Student: The target is an SGNH hydrolase-type esterase domain-containing protein from Alphaproteobacteria: MGGASAHADEAKRILVFGDSNSWGWKAKLEAFPVERFGDDERWAGVMATGLGEDYTVIVDGLNGRTTDLDFGEDLGALAAEDFNGAKDLPEVLAKNLPLDLVVVMLGTNDAQAQFDRNADQVAQGAMHLVDIVRNINGGVLTTYGTPKVLLVTPPPMGDISKTPLSANMAGGVEISQQFADAFDRAAKLANVPVFDAGSVIGTSGIDGIHLTAEEHAILGKAVAKQIEAGVLVN

The starting binder is a nanobody: QVQLQESGGGLVQPGGSLRLSCAASGSISSYYGLGWYRQPPGKQREWVATITLYGTTAYADSVKGRFAISRDNAKNTVYLQMNDLKPEDTAVYYCNAFDFTSNSWGQGTQVTVSS

The predicted pose of the binder on its target:
């Protein structure tokens, strides 16, 4: 019976770390209260179905999560730093190790007006998360191996003219249209595998920010193919 | 958790103006978005305007250039200035305050634009 790595050769373990699009926000015209797609409908759930029983997929999505930014203020019951992906990720990793792969899809919330980031700065925030994964150093009092990382570039935002969230995202559509190039440049310099969600989907739903059921399905299948094709080799 | 009360509705001729007020029972300074929705007769509620805690604003296309949203955090009040009113603007107008964890609505105020 092996110790810390006893089951490394059974099912491969994948963590998806994301925001509202990974949480499964189902957009509607009034925006609130927020509705949620079912587990099998969210892109990470679709990905898990496509990968099959040789994989265990753990999904950690949080509405509003940024790459590495605190919000300017506390929001309701949550502190400003609760939205900061870089502050959350070490604990999320430690709780879920051993992991073979961490899939990161974040950056959309960095494009909020409050943050004043351009697309290259958003990509650097995503690279901060890659650095955290690469330096997890075995977890808490354990010696688990370092997971591999796949960066998924968020798709560009679409038509936000009919959602109250457009005030929060003022200027963000233009920023998100630059994500593909910015993330590709940053990922290549750091030798990080990257998949551009914008190559297979947009955000064509009611609010222009959150994926439709069809977009979830397409993205999940596409990322499963990326993983099978070589990001995570047996 | 915050209670919201709209006022300032009424009957107005086409081309006229109204200013709606939304008084909150507590602090609005921490709410991520404050806004207005409306429900026209026989139709579903639709978004009108939002202002963030940072002062960034957005408007539905049907009201851009005619409506202006503002806030006064010291008075815990949100305003909607409605200019160049049209019969299509006839609706019950609702105040809304939201953050990522909560969402509050007022009772509504009637605006009627006579044709």
């Amino acid at each position: 019976m092996g110790g810390a790595s006893a089951h490394a050769d059974e099912a491969k373990r994948i963590l998806v770390f994301g925001d509202s699009n990974s949480w499964g926000w189902k957009a509607k015209l009034e925006a609130f209260p927020v509705e949620r797609f079912g587990d099998d409908e969210r892109w990470a759930g679709v990905m898990a179905t496509g990968l099959g029983e040789d994989y265990t997929v753990i999904v950690d999505g949080l509405n509003g999560r940024t790459t590495d930014l605190d919000f300017g203020e506390d929001l309701g019951a949550l502190a400003a730093e609760d939205f900061n992906g870089a502050k959350d990720l070490p604990e999320v990793l430690a709780k879920n190790l051993p992991l073979d792969l961490v899939v990161v899809m974040l950056g959309t919330n960095d494009a909020q007006a409050q943050f004043d980031r351009n697309a290259d700065q958003v990509a650097q925030g995503a690279m901060h998360l890659v650095d955290i994964v690469r330096n997890i150093n075995g977890g808490v009092l354990t010696t688990y191996g370092t997971p591999k990382v796949l960066l998924v570039t968020p798709p560009p935002m679409g038509d936000i003219s009919k959602t109250p969230l457009s005030a929060n995202m003022a200027g963000g559509v233009e920023i998100s249209q630059q994500f593909a190039d910015a993330f590709d440049r940053a990922a290549k310099l750091a030798n990080v595998p990257v998949f551009d969600a914008g190559s297979v989907i947009g955000t064509s739903g009611i609010d222009g920010i959150h994926l439709t059921a069809e977009e979830h399905a397409i993205l999940g299948k596409a990322v499963a193919k990326q993983i099978e094709a070589g990001v995570l080799v047996n | 958790q915050v209670q919201l009360q709209e006022s300032g509705g009424g009957l107005v001729q086409p081309g006229g103006s109204l200013r709606l007020s939304c008084a909150a029972s507590g602090s609005i300074s921490s709410y991520y978005g404050l806004g207005w929705y409306r429900q026209p007769p026989g139709k579903q509620r639709e978004w009108v305007a939002t202002i963030t805690l940072y002062g960034t604003t957005a408007y539905a296309d049907s009201v851009k250039g005619r409506f202006a949203i503002s806030r006064d955090n010291a008075k815990n009040t949100v305003y909607l200035q409605m200019n160049d009113l049209k019969p299509e603007d006839t609706a019950v107008y609702y105040c809304n305050a939201f953050d990522f964890t909560s969402n509050s609505w007022g009772q509504g105020t009637q605006v009627t634009v006579s044709s």

Where do they meet?

Tutor: The target offers hydrophobic F32, F71, L75 and F83, acidic E73, polar Q112 and Q114, and a stretch from S161 to A170 that includes a short helix. Numbering is sequential along each chain, with no antibody scheme. All structures and binding changes here are computed by a prediction model, not measured. Each variant is compared with the template, the best design so far.

Student: In the binder's CDR1, S29 has no steady contact and S30 grazes target D74 and L75. How does S29R+S30G change predicted affinity?

Tutor: Predicted affinity rises, and this becomes the template. R29 forms a salt bridge with target E73, while G30 brushes D74, L75 and G76. The charge pair is a plausible reason, though the glycine may contribute.

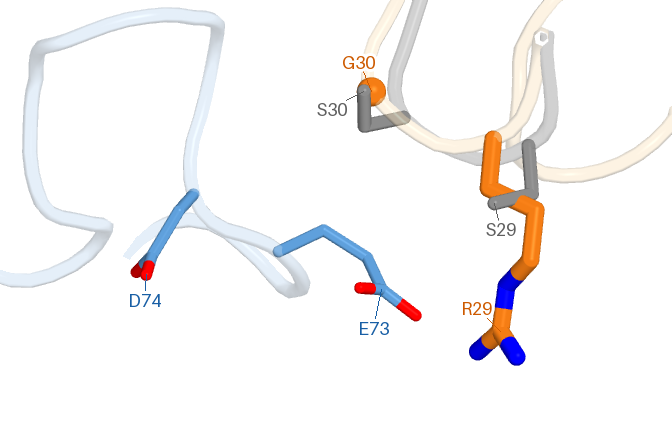
S29R+S30G near target E73 and D74, with old side chains gray, new ones orange and target residues blue. Dashes in these pictures mark polar contacts in a single prediction; the text follows the consensus of the predictions, so the two can differ.

Student: Binder G30 skims that loop, T50 in CDR2 rests on target P164 and A167, and N103 in CDR3 grazes target F32 and P33. Does G30S+T50I+N103S retain, exceed or fall short of the template's binding?

Tutor: It falls far short in the prediction, with no reliable pose. The starting design accommodates S30, so suspicion falls more on the other edits. Isoleucine may crowd the helix.

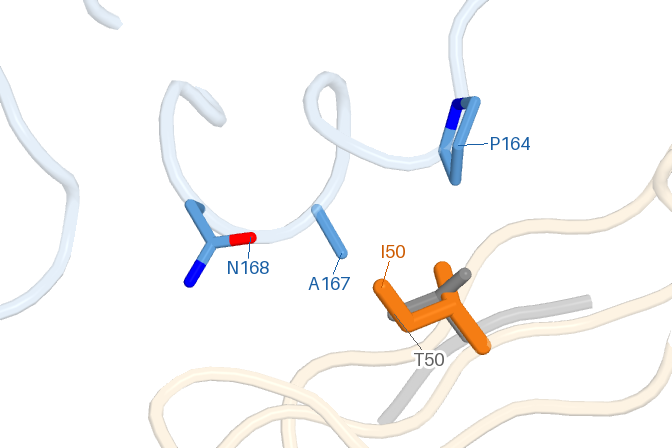
T50I beside target P164, A167 and N168.

Student: Binder A58 lies against target S166 and A167, F98 against F32, and F100 against F71, L75 and F83. Would A58N+F98W+F100T bind any differently?

Tutor: Yes, far more weakly, the model predicts, and it cannot place the binder confidently. Threonine would cover the hydrophobic patch poorly, and the other two edits add bulk, but their effects can't be separated.

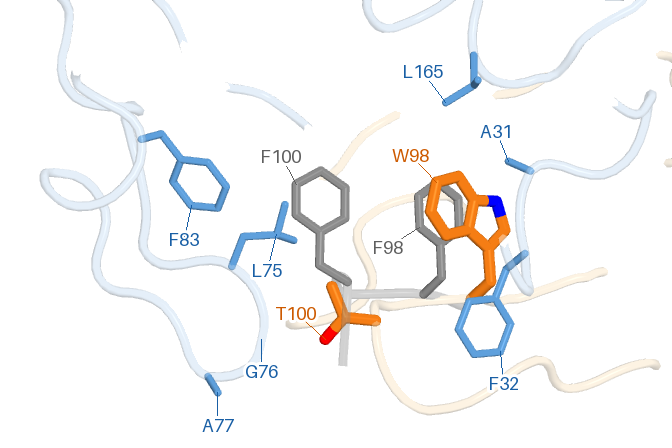
F98W and F100T near target F32, L75 and F83.

Student: Binder R29 pairs with target E73, and T56 in CDR2 sits on A113 and A167. Is R29Y+T56S a weaker or stronger partner?

Tutor: Weaker, by prediction. Y29 only grazes E73, and S56 only grazes A167. Binder Y32 also gains target F32 but loses its packing on F71 and N168 and its hydrogen bond to Q112. Losing either the charge or threonine's methyl group could loosen the fit.

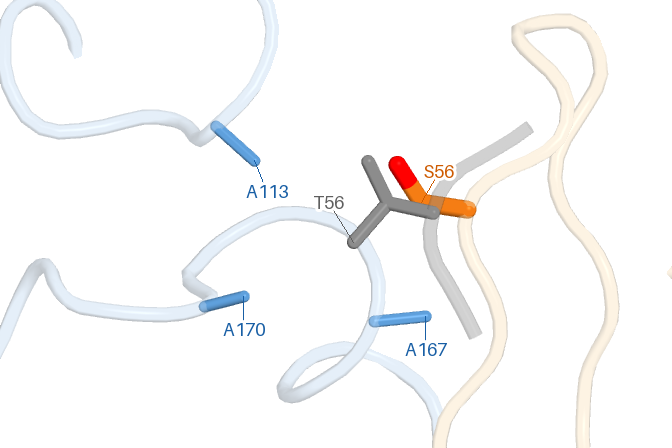
T56S near target A113, A167 and A170.

Student: In the template, Y32 packs on target F71, L75 and N168 and hydrogen-bonds to Q112 and N168. Binder F98 and N103 meet target F32. With Y32H+F98R+N103H, would the binder be poorer?

Tutor: Yes, it is predicted to be much poorer, with no dependable pose. Histidine may not reach tyrosine's partners, and arginine would put a charge against a hydrophobic surface.

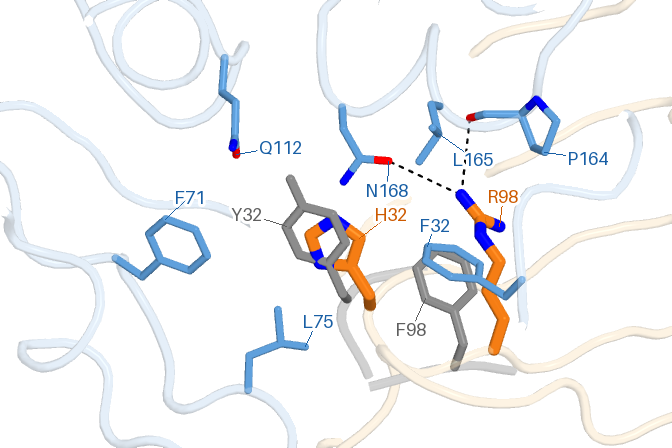
Y32H and F98R among target F32, F71, L75, Q112 and N168.

Student: In CDR2, T52 packs on target A167 and N168, while Y54 packs and hydrogen-bonds with both Q114 and G72, the latter through its backbone. N103 grazes target F32 and P33. Would T52V+Y54G+N103Q help or hurt?

Tutor: Hurt, in the model. The pose shifts, V52 barely reaches its partners, and G54 has no steady contact. Q103 packs on target E30, F32 and P33 and bonds to the F32 backbone, but the R29–E73 salt bridge and the Y32–Q112 hydrogen bond disappear. The gains apparently don't offset the losses.

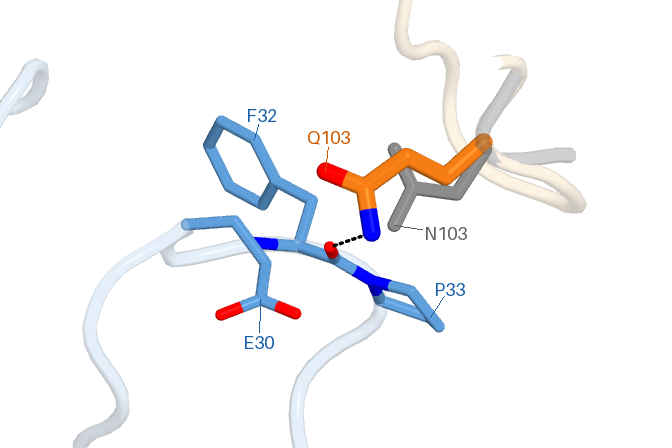
N103Q beside target E30, F32 and P33, with the old binder laid onto the new pose.

Student: Binder Y32 spans target F71, L75, Q112 and N168, and F98 leans on target F32. What does Y32Q+F98I do to predicted affinity?

Tutor: Predicted affinity falls sharply, and no convincing pose emerges. Glutamine can still hydrogen-bond and isoleucine is still hydrophobic, so one or both positions may need a ring's broad face.

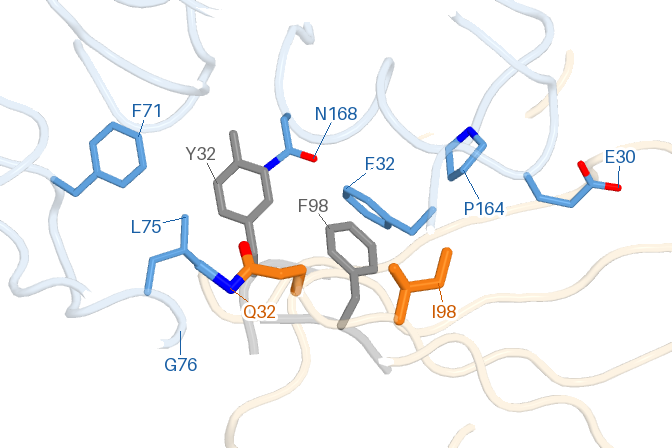
Y32Q and F98I near target F32, F71, L75 and N168.

Student: Binder L53 in CDR2 packs on target E73, and T56 on A113 and A167. Does L53K+T56P match the template, beat it or fall short?

Tutor: Its predicted binding falls far short, and the pose is uncertain. Lysine near a glutamate looks attractive, but proline restricts the backbone and could distort CDR2. Neither edit is seen alone.

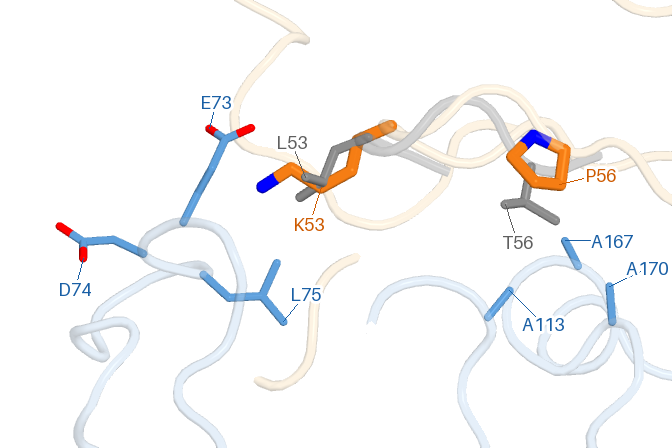
L53K and T56P near target E73, A113 and A167.

Student: Binder A58 rests on target S166 and A167, and D99 in CDR3 on G76. Would A58L+D99E change binding?

Tutor: Yes, it is expected to be far weaker, with no trustworthy pose. Both variants that enlarge A58 fare badly, which suggests little room against the helix, though each carries other edits.

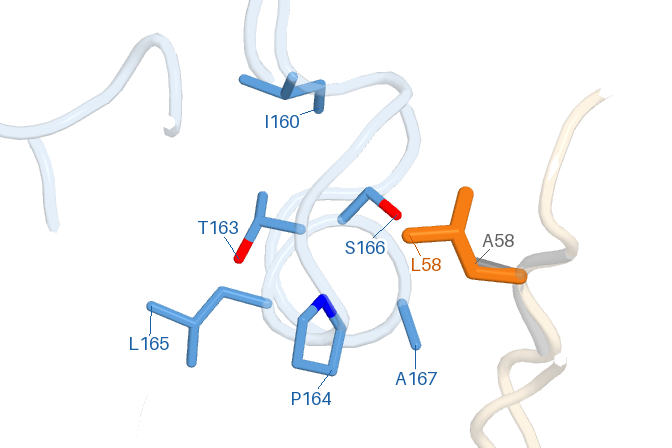
A58L near target P164, S166 and A167, with the variant laid onto the earlier design's pose.

Student: Binder Y54 hydrogen-bonds to target G72 and Q114, and F98 packs on target F32. Is Y54F+F98M stronger or weaker?

Tutor: Much weaker, it appears from the prediction, which settles on no clear pose. Phenylalanine keeps the bulk at 54 without a hydroxyl for its polar neighbours, while methionine gives up the ring at 98. Either could be responsible.

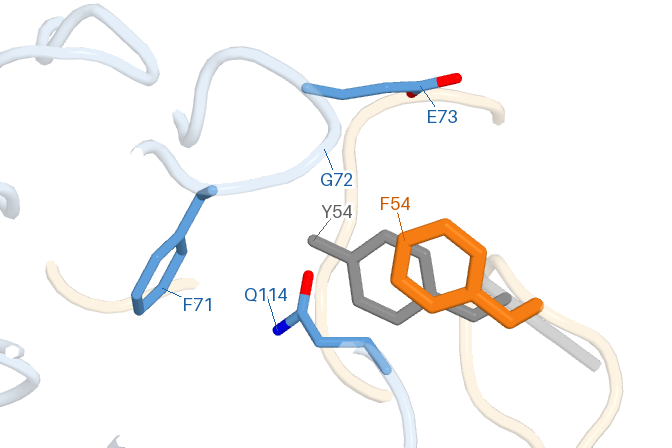
Y54F beside target F71, G72, E73 and Q114.

Student: Binder T52 meets target A167 and N168, Y54 meets G72 and Q114, and F100 covers F71, L75 and F83. Suppose we have T52V+Y54F+F100V. Is that a poorer binder?

Tutor: Yes, a far poorer one in the model, again without a credible pose. Two hydroxyls vanish near polar target groups, and valine may be too short for the hydrophobic patch.

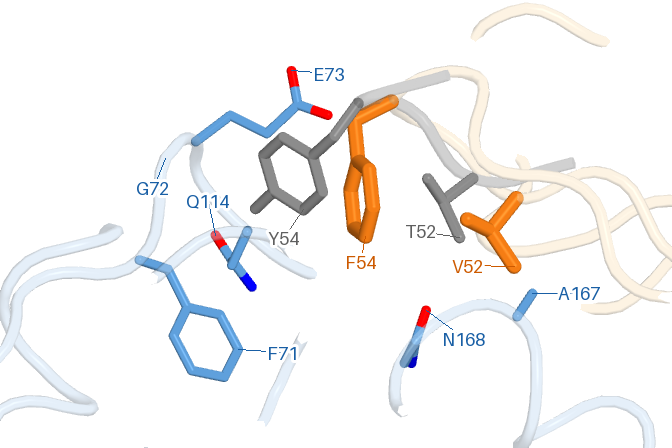
T52V and Y54F near target G72, Q114, A167 and N168.

Student: Binder G30 brushes target D74 to G76, and T56 sits on A113 and A167. Does G30Y+T56M help or hurt?

Tutor: It is predicted to hurt. Y30 finds no steady partner, and M56 keeps only A113. The pose shifts, and although Y54 gains contact with target E73, the R29–E73 and Y32–Q112 links break. The added bulk may push the binder out of position.

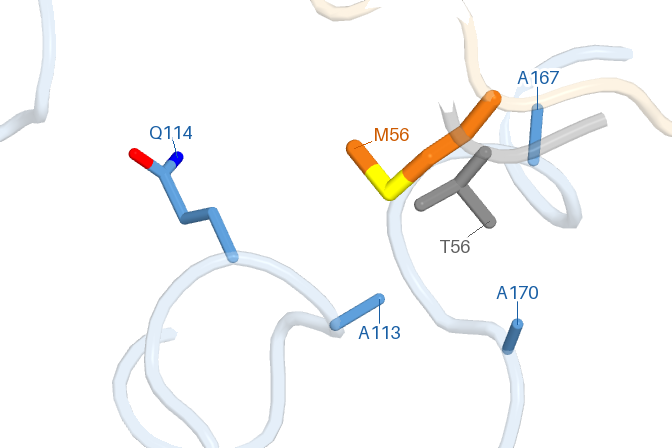
T56M near target A113, Q114, A167 and A170.

Student: In CDR3, D99 packs on target G76, and N103 grazes F32 and P33. What happens to predicted affinity with D99N+N103D?

Tutor: Predicted affinity rises, making this the template. D103 packs on target F32, while N99 lightly touches F32 and G76. Binder F98 moves from F32 to A31 and L165, and framework Y37 and R45 lose their bonds to target E30. Moving a negative charge away from the acidic loop might help, but the contacts offer no clear explanation.

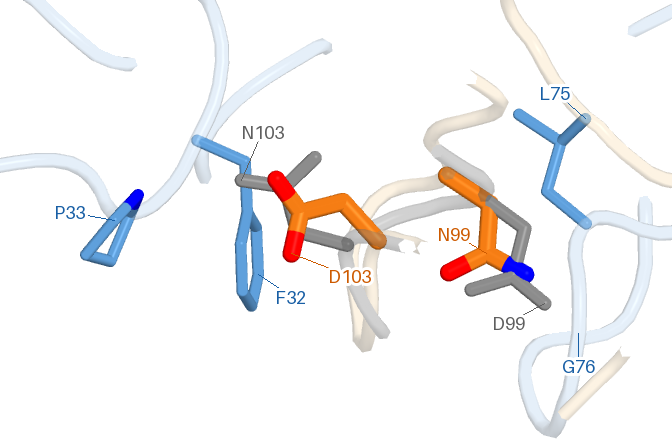
D99N and N103D near target F32, P33, L75 and G76.

Student: Binder G33 in CDR1 has no steady contact. Y54 now hydrogen-bonds to target Q114 and the backbone of G72 and E73. How does G33N+Y54S compare with the template's binding?

Tutor: It exceeds it in the prediction and takes over as template. N33 hydrogen-bonds to target N168, while Y32 loses its backbone bond to that residue. S54 just packs on Q114, and F98 returns from L165 to F32. The new asparagine pairing may drive the gain. Evidently the ring at 54 is dispensable here, and serine retains a hydroxyl that glycine and phenylalanine lack.

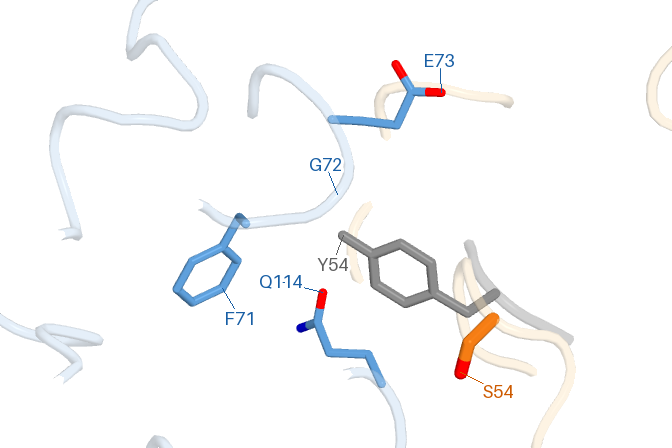
Y54S near target F71, G72, E73 and Q114.

Student: Binder T52 packs on target A167 and N168, N99 on G76, and F100 on F71, L75 and F83. Would T52S+N99T+F100L bind differently?

Tutor: Yes, more strongly by prediction, so it is the new template. All three keep their partners. Binder Y32 adds target L165 and regains its backbone bond to N168, and L53 packs on Q114. Smaller side chains may let the surfaces settle together, with leucine still long enough to cover the patch.

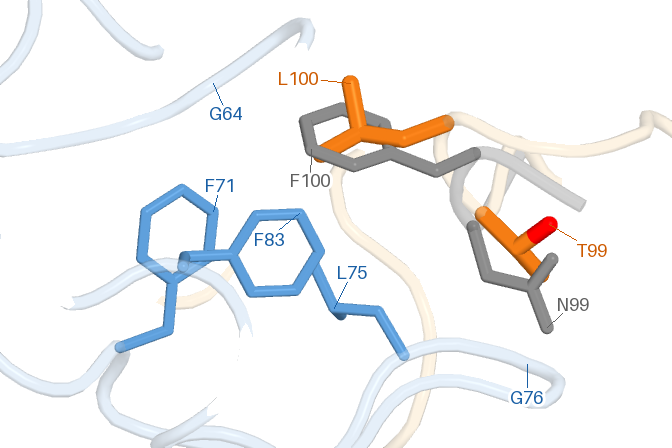
N99T and F100L near target F71, L75, G76 and F83.

Student: Binder T56 now packs on target A113 and A170 and hydrogen-bonds to the A167 backbone. Y59 in CDR2 grazes S161. Is T56Y+Y59D a weaker or stronger partner?

Tutor: Weaker, the model suggests. Y56 keeps the packing but lacks the hydrogen bond, and D59 has no steady contact. Binder T50 gains a bond to the target P164 backbone, while L53 leaves Q114. Threonine's compact mix of methyl and hydroxyl probably suits this spot, though Y59D may share the blame.

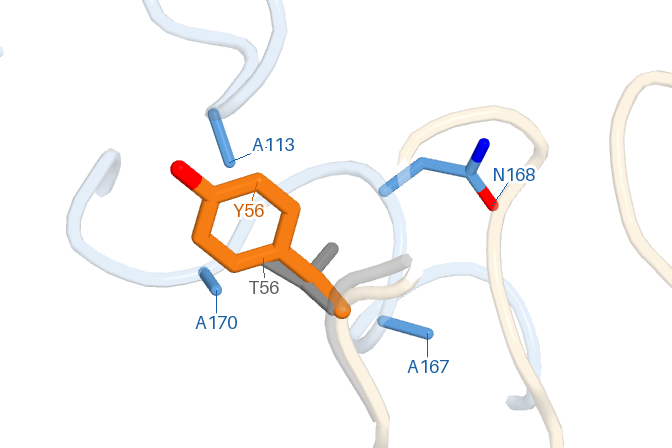
T56Y beside target A113, A167, N168 and A170.

Student: Which design is best overall?

Tutor: The one carrying S29R+S30G+G33N+T52S+Y54S+D99T+F100L+N103D. It has a confidently modelled interface and far better predicted binding than the start: QVQLQESGGGLVQPGGSLRLSCAASGSIRGYYNLGWYRQPPGKQREWVATISLSGTTAYADSVKGRFAISRDNAKNTVYLQMNDLKPEDTAVYYCNAFTLTSDSWGQGTQVTVSS

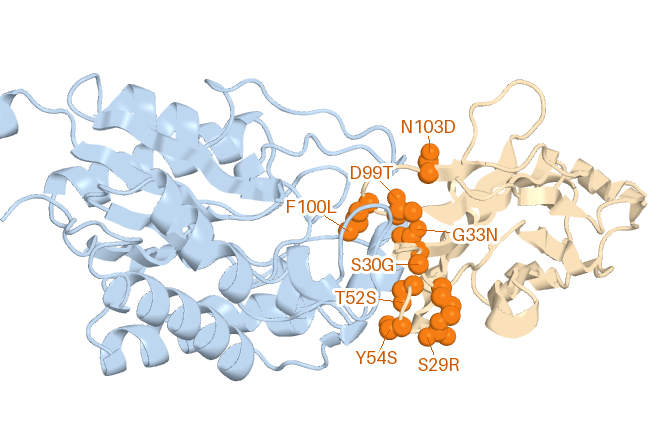
The final complex, with the target pale blue, the binder pale orange and side chains that differ from the start as orange spheres.

Student: So what does this target want from a binder?

Tutor: The predictions favor hydrophobic cover with well-placed polar contacts around it. Binder Y32 spans target F71, L75 and L165 while bonding to Q112 and N168. Leucine at 100 covers F71, L75 and F83, and phenylalanine at 98 meets A31 and F32, with D103 alongside. Around these, arginine at 29 pairs with target E73, asparagine at 33 with N168, and framework D61 with K162. Binder W47 lies across target K162 to P164.

They also favor small residues facing the target's helices, namely binder T50, S52, S54, T56 and A58, and G30 and uncharged T99 beside the G76 loop. They disfavor replacing Y32, F98 or T56, adding bulk at 30 or 58, putting valine at 52 or phenylalanine at 54, and shortening 100 to valine or threonine. Because every variant combines edits, these preferences for individual positions remain inferences.